Designing an antibody Fv against archaeal sulfurtransferase TusA

The target is TusA: MEKLDVRGKVCPLPLFYAKRKISEMEPGEELEVITDDQTAKETIPKWSKIHDQEVVSIEDEDDFIRIRIRKRK

The starting Fv, numbered sequentially along each chain: VH: EVQLQESGAELVRPGTSVKMSCKAAGYTFTSYDMGWVKQRPGHGLEWIGDIYPGTGSTNYNEKFKGKATLTADTSSSTAYMQLSSLTSEDSALYYCARDDEYSTDAYDYWGQGTLVTVSA VL: DIVMTQSPASLSASVGETVTITCRASENISFMLTWYQQKQGKSPQLLVYNAGFLEEGVPSRFSGSGSGTQFSLKINSLQPEDFGSYYCQHGWDLPFTFGTGTKLEIK

All structures and effects on binding described here are computed predictions, not laboratory measurements.

The first design changes heavy-chain Asp99 to Asn and Glu101 to Ala, both in CDR-H3. Asp99 grazes target His51. Glu101 packs on His51, forms a salt bridge with target Lys73, and hydrogen-bonds through its backbone to target Trp47. In a word, predicted binding is better, and this design becomes the incumbent. Asn99 still grazes His51, while Ala101 loses the salt bridge but keeps the rest. Heavy-chain Asp33 gains a hydrogen bond to His51, and light-chain Leu94 packs on target Ile50. Removing charge may relieve crowding among the loop's acidic groups, though neither edit can be credited alone.

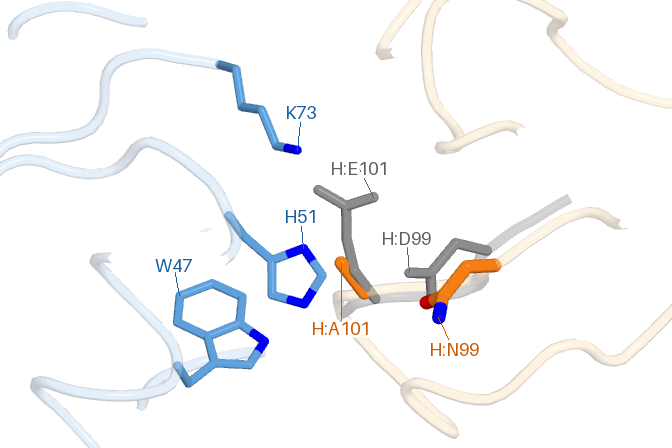
Heavy-chain Glu101 to Ala and Asp99 to Asn beside target Trp47, His51 and Lys73, with old side chains gray, new ones orange and target residues blue. These views use one predicted model apiece and draw its polar contacts as dashes; the description keeps to bonds found in a majority of the models.

Next come heavy-chain Tyr102 to Val and Ser103 to Asn. Tyr102 packs against target Lys19, Ile22, Ser23 and Trp47, and hydrogen-bonds to Gln53 and the Lys73 backbone. Ser103 makes a backbone hydrogen bond to Lys19. Introducing these edits decreases predicted affinity. Val102 reaches only Lys19 and Ser23, and Asn103 merely brushes Lys19. Valine probably cannot replace a long ring with a polar tip.

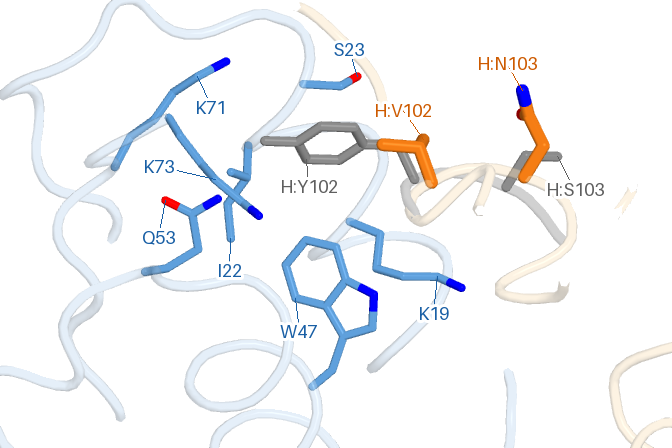
Heavy-chain Tyr102 to Val and Ser103 to Asn near target Lys19, Ile22, Ser23, Trp47 and Gln53.

Heavy-chain Tyr102 to Met is paired with light-chain Phe31 to Gly, in CDR-L1, where the ring covers target Cys11, Pro12, Leu15 and Thr43. These edits leave a much weaker predicted binder. Met102 packs on Ser23 and Trp47 without the tyrosine's hydrogen bonds, and Gly31 makes no lasting contact. Lost aromatic packing at either site could be responsible.

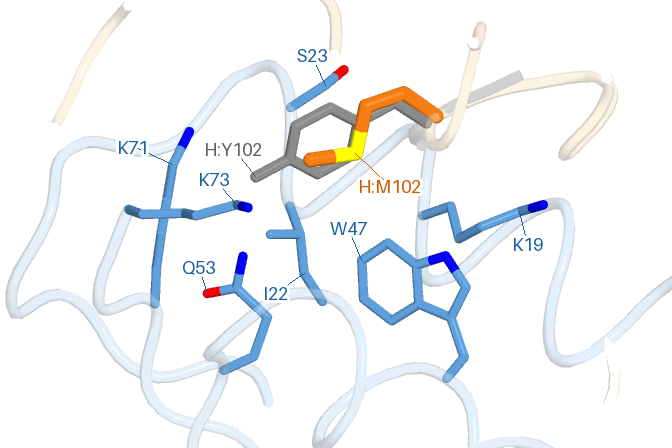
Heavy-chain Tyr102 to Met near target Ile22, Ser23, Trp47 and Gln53.

We now change heavy-chain Asp33 to Tyr in CDR-H1 and light-chain Phe53 to Leu in CDR-L2. Asp33 bonds to target His51 and Lys73, while Phe53 lies against target Pro12 and Phe16. Given these edits, the variant is expected to fall far short of the incumbent. Tyr33 packs on His51 and hydrogen-bonds to Lys73, but offers no complementary charge. Leu53 only skims Pro12, so a hydrophobic patch also appears to be uncovered.

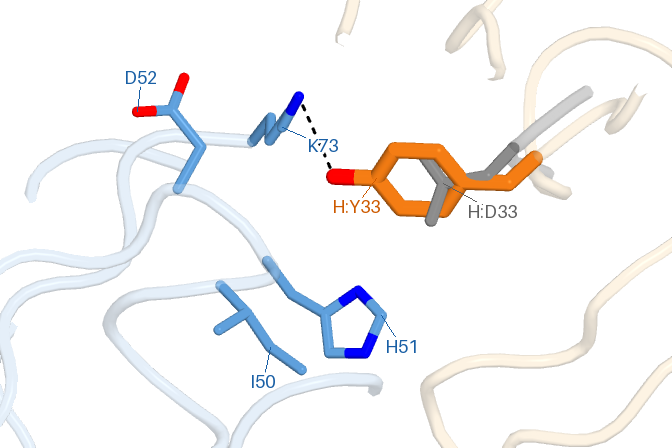
Heavy-chain Asp33 to Tyr beside target His51, Asp52 and Lys73.

Another design changes heavy-chain Asn99 to Glu and Ala101 to Glu. The old residues both touch target His51, and Ala101 also bonds to Trp47. I'd call this pair a heavy loss for predicted binding. Glu99 gains a salt bridge to target Lys19 and a hydrogen bond to His51, but Glu101 gives up its position's contacts and just grazes Lys19. The new salt bridge seems not to repay the disturbance to the loop.

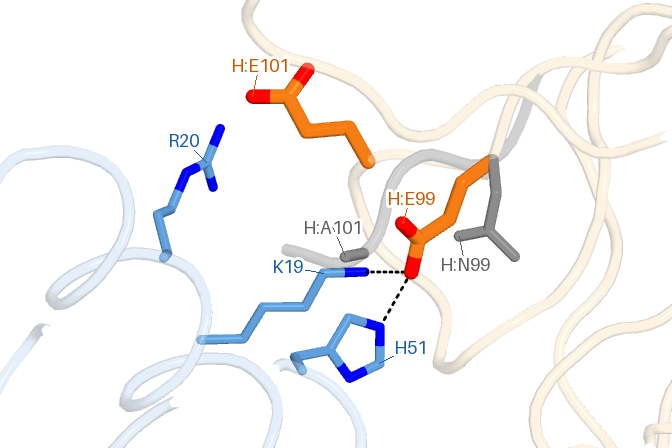
Heavy-chain Ala101 to Glu and Asn99 to Glu near target Lys19, Arg20 and His51, with the old binder laid onto the new pose.

Consider heavy-chain Asp105 to Glu with light-chain Phe31 to Leu. Asp105, in CDR-H3, packs on and hydrogen-bonds to target His51, and Phe31 covers the patch around target Pro12. Against the target, this variant is predicted to perform far worse than the incumbent. The longer Glu105 leaves His51 for Trp47 and a salt bridge with Lys19. Leu31 retains Cys11 and Pro12 but loses Leu15 and Thr43. Both edits conserve chemical class, which suggests that length and shape matter too.

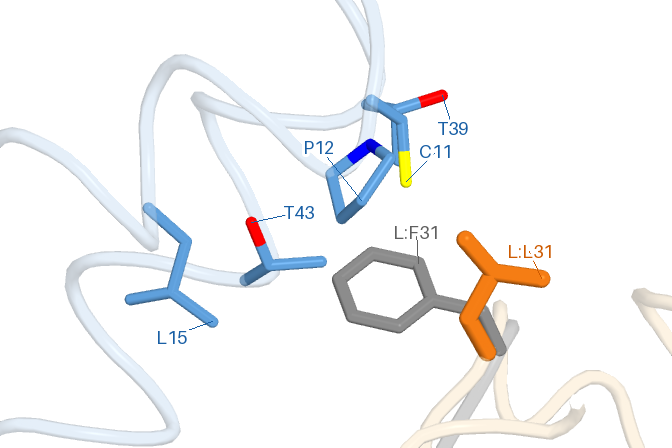
Light-chain Phe31 to Leu beside target Cys11, Pro12, Leu15 and Thr43.

Heavy-chain Asp33 to Leu and Ser103 to Lys alter the residue bonded to target His51 and Lys73 and the one bonded to target Lys19. The predicted verdict, in brief, is much worse. The complex has no reliable pose, so contacts cannot explain the result. On chemical grounds, leucine cannot pair with Lys73, and a new lysine might repel Lys19.

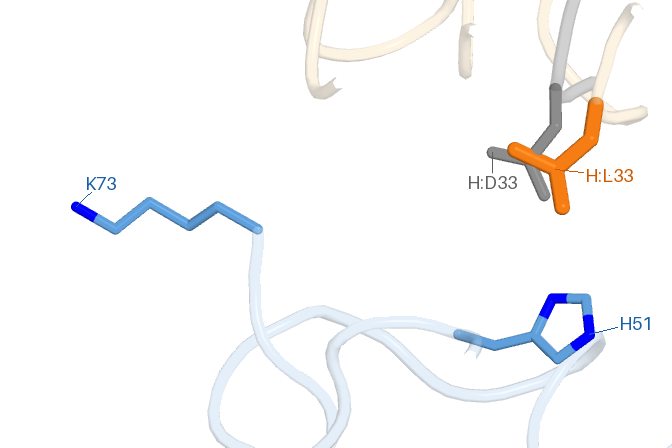
Heavy-chain Asp33 to Leu with target His51 and Lys73.

The following edits are heavy-chain Ala101 to Glu and Asp105 to Gly, at positions that both pack on target His51. Introducing them sharply decreases predicted affinity. The pose shifts, with Glu101 meeting target Phe16 and Lys19, and Gly105 holding no steady contact. Heavy-chain Tyr102 leaves Lys19, Ile22 and Ser23 for Phe16. The contacts with His51 may help hold the whole loop in register.

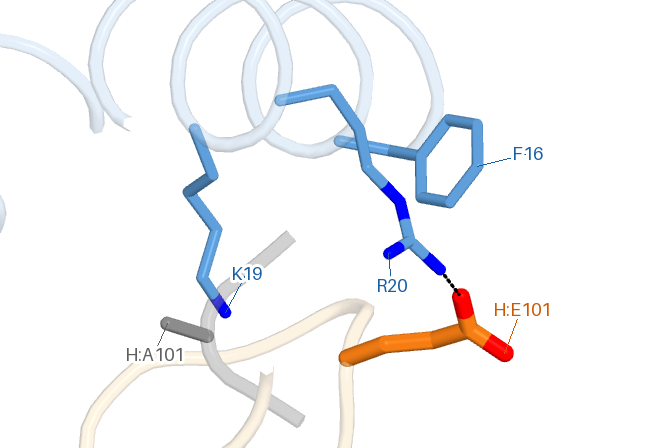
Heavy-chain Ala101 to Glu near target Phe16, Lys19 and Arg20, with the old binder laid onto the new pose.

In CDR-H2, heavy-chain Tyr52 to Asn is combined with light-chain Ser30 to Leu in CDR-L1. Tyr52 packs on target Lys73, and Ser30 brushes target Thr39 and Thr43. The edits leave a weaker predicted binder. Asn52 trades its packing for a hydrogen bond to target Asp52, while Leu30 still only brushes the threonines. The likely cost is losing the ring against the lysine.

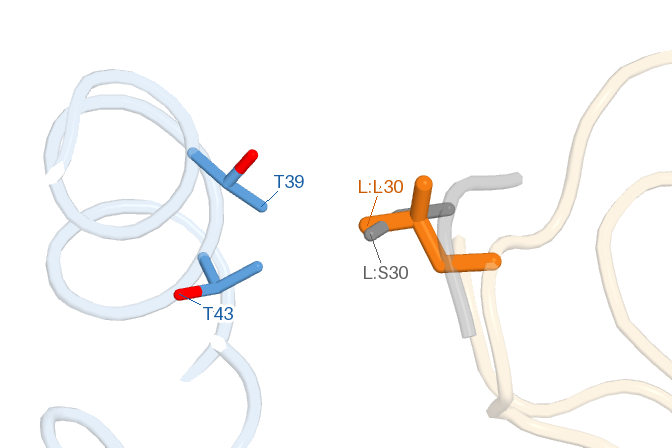
Light-chain Ser30 to Leu beside target Thr39 and Thr43.

Heavy-chain Tyr52 to Glu tests that Lys73 contact again, alongside heavy-chain Asn59 to Ile, at a position skimming target Ile50. Given these edits, the variant is expected to fall far below the incumbent. Glu52 forms a salt bridge with Lys73, and Ile59 makes no closer contact. Meanwhile, heavy-chain Asp33 and Ala101 lose contacts with target His51, and heavy-chain Ser57 loses its hydrogen bond to target Asp52. An added acid may unsettle this network.

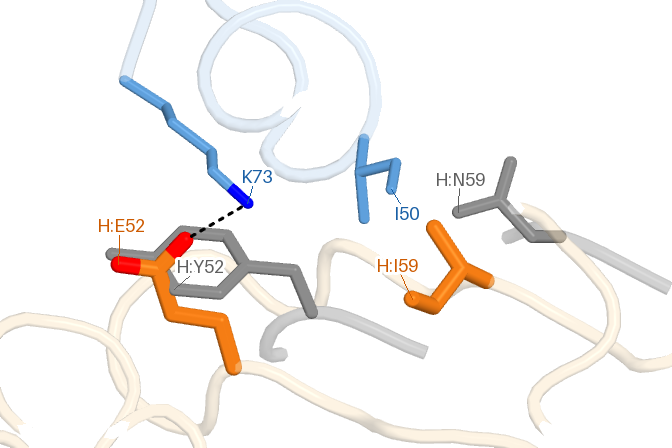
Heavy-chain Tyr52 to Glu and Asn59 to Ile beside target Ile50 and Lys73.

We return to heavy-chain Tyr102 and Ser103, which both contact target Lys19, with the edits Tyr102 to Asn and Ser103 to Glu. I'd call these a major setback for predicted binding. Glu103 keeps the backbone bond and adds a salt bridge to target Arg20, but Asn102 packs only on Ser23. The lost tyrosine contacts probably outweigh the new charge pair.

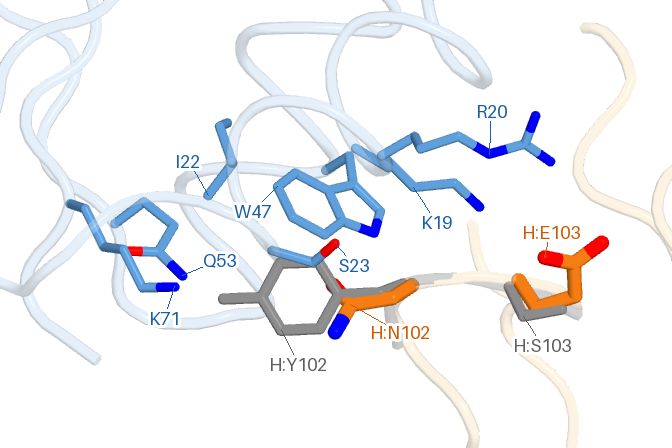
Heavy-chain Tyr102 to Asn and Ser103 to Glu near target Lys19, Arg20, Ser23 and Trp47.

Heavy-chain Tyr52 to Trp and Asp105 to Val replace residues resting on target Lys73 and His51, respectively. Against the target, the variant is predicted to fare much worse than the incumbent. No dependable pose emerges, leaving the cause uncertain. Tryptophan may be too bulky here, and valine's side chain cannot hydrogen-bond to His51.

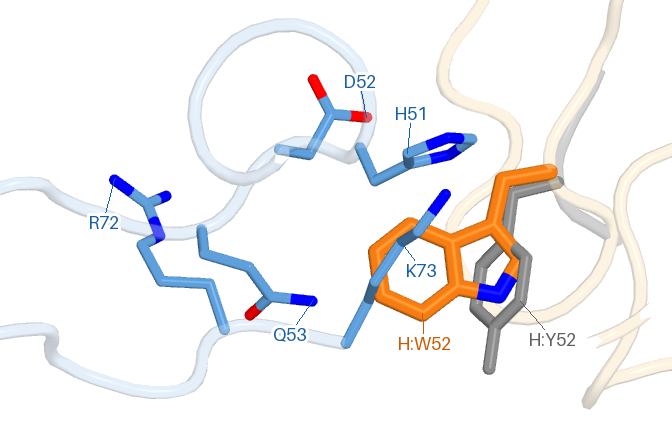
Heavy-chain Tyr52 to Trp near target His51, Asp52 and Lys73, with the variant laid onto the earlier design's pose.

Next, heavy-chain Tyr102 to Trp accompanies light-chain Phe96 to Asn in CDR-L3. Tyr102 spans from target Lys19 to Gln53, and Phe96 packs on target Ile50. Summed up, predicted binding is far worse. Trp102 packs on Ile22, Ser23 and Trp47 but lacks the tyrosine's hydrogen bonds. Both light-chain Asn96 and Leu94 lose hold of Ile50. The missing hydroxyl and the uncovered isoleucine are both plausible causes.

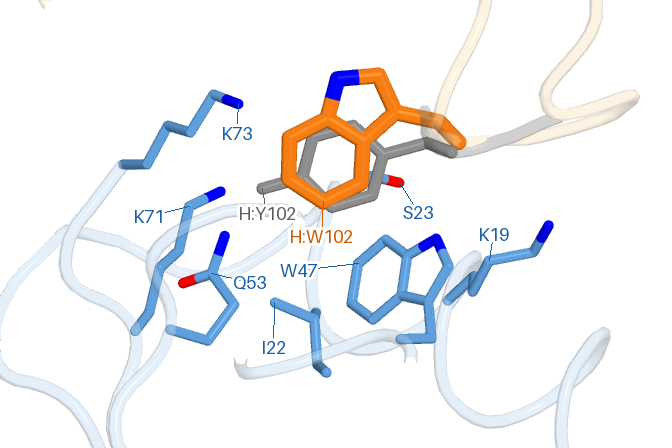
Heavy-chain Tyr102 to Trp near target Ile22, Ser23, Trp47 and Gln53.

Now take heavy-chain Ala101 to Met and light-chain Ser30 to Tyr. Ala101 contacts target Trp47 and His51, while Ser30 grazes target Thr39 and Thr43. Introducing these edits increases predicted affinity, and this design becomes the incumbent. Met101 keeps the alanine's contacts and also packs on Lys73. Tyr30 packs along target Thr39, Glu42 and Thr43, further than leucine managed. Both seem to fill available space without displacing neighbors, although their contributions cannot be separated.

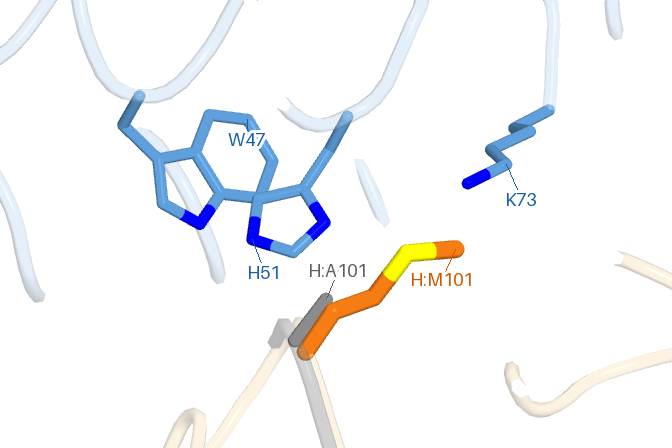
Heavy-chain Ala101 to Met beside target Trp47, His51 and Lys73.

From there, the edits are heavy-chain Met101 to Glu and Ser103 to Pro. Met101 contacts target Trp47, His51 and Lys73, and Ser103 bonds to target Lys19. The pair leaves a far weaker predicted binder. Glu101 forms a salt bridge with Lys73, but Pro103 only brushes Phe16 and Lys19, and heavy-chain Tyr102 loses Ile22 and Ser23. Proline's rigid backbone, the added charge, or both may reshape the loop.

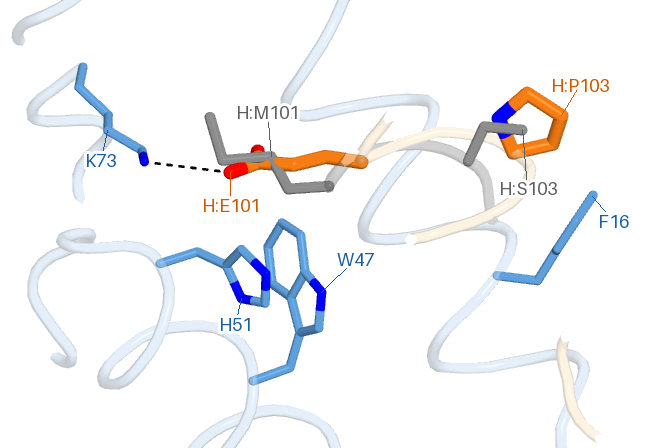
Heavy-chain Met101 to Glu and Ser103 to Pro near target Phe16, Trp47, His51 and Lys73.

The best design overall carries heavy-chain Asp99 to Asn, heavy-chain Glu101 to Met and light-chain Ser30 to Tyr. It is predicted to bind far better than the starting Fv, with a confidently modelled interface.

Its sequence is: VH: EVQLQESGAELVRPGTSVKMSCKAAGYTFTSYDMGWVKQRPGHGLEWIGDIYPGTGSTNYNEKFKGKATLTADTSSSTAYMQLSSLTSEDSALYYCARNDMYSTDAYDYWGQGTLVTVSA VL: DIVMTQSPASLSASVGETVTITCRASENIYFMLTWYQQKQGKSPQLLVYNAGFLEEGVPSRFSGSGSGTQFSLKINSLQPEDFGSYYCQHGWDLPFTFGTGTKLEIK

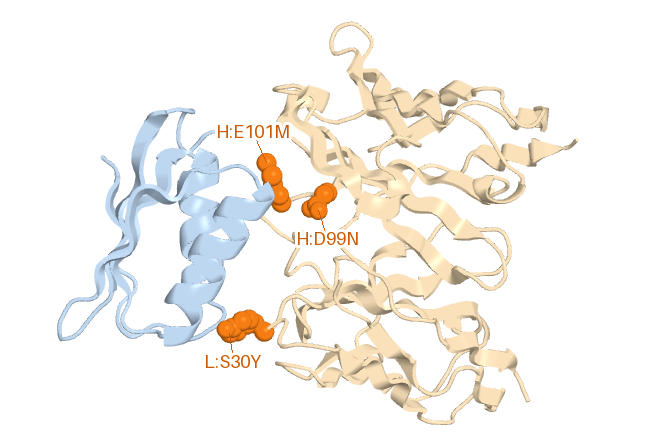
The whole final complex, with the target pale blue, the binder pale orange and side chains that differ from the start as orange spheres.

Since edits always came in pairs, preferences at individual positions remain inferences. On the heavy chain, the predictions favor tyrosine at 102, packing between target Lys19, Ile22, Ser23 and Trp47 while hydrogen-bonding to Gln53 and Lys73. Around target His51 and Lys73, they favor short acids at 33 and 105, tyrosine at 52, and uncharged residues at 99 and 101, with methionine supplying reach at 101. Serine at 103 preserves the backbone bond to Lys19.

On the light chain, they favor aromatic coverage: Tyr30 along target Thr39 and Thr43, Phe31 and Phe53 around Pro12, Leu15 and Phe16, and Phe96 on Ile50. Light-chain Trp92 and Asp93 engage target Lys46 but were never varied. The predictions argue against shrinking the interface's aromatic residues, disturbing the contacts with His51, or adding acids simply to reach the target's basic residues, since those salt bridges repeatedly appear in designs predicted to bind worse.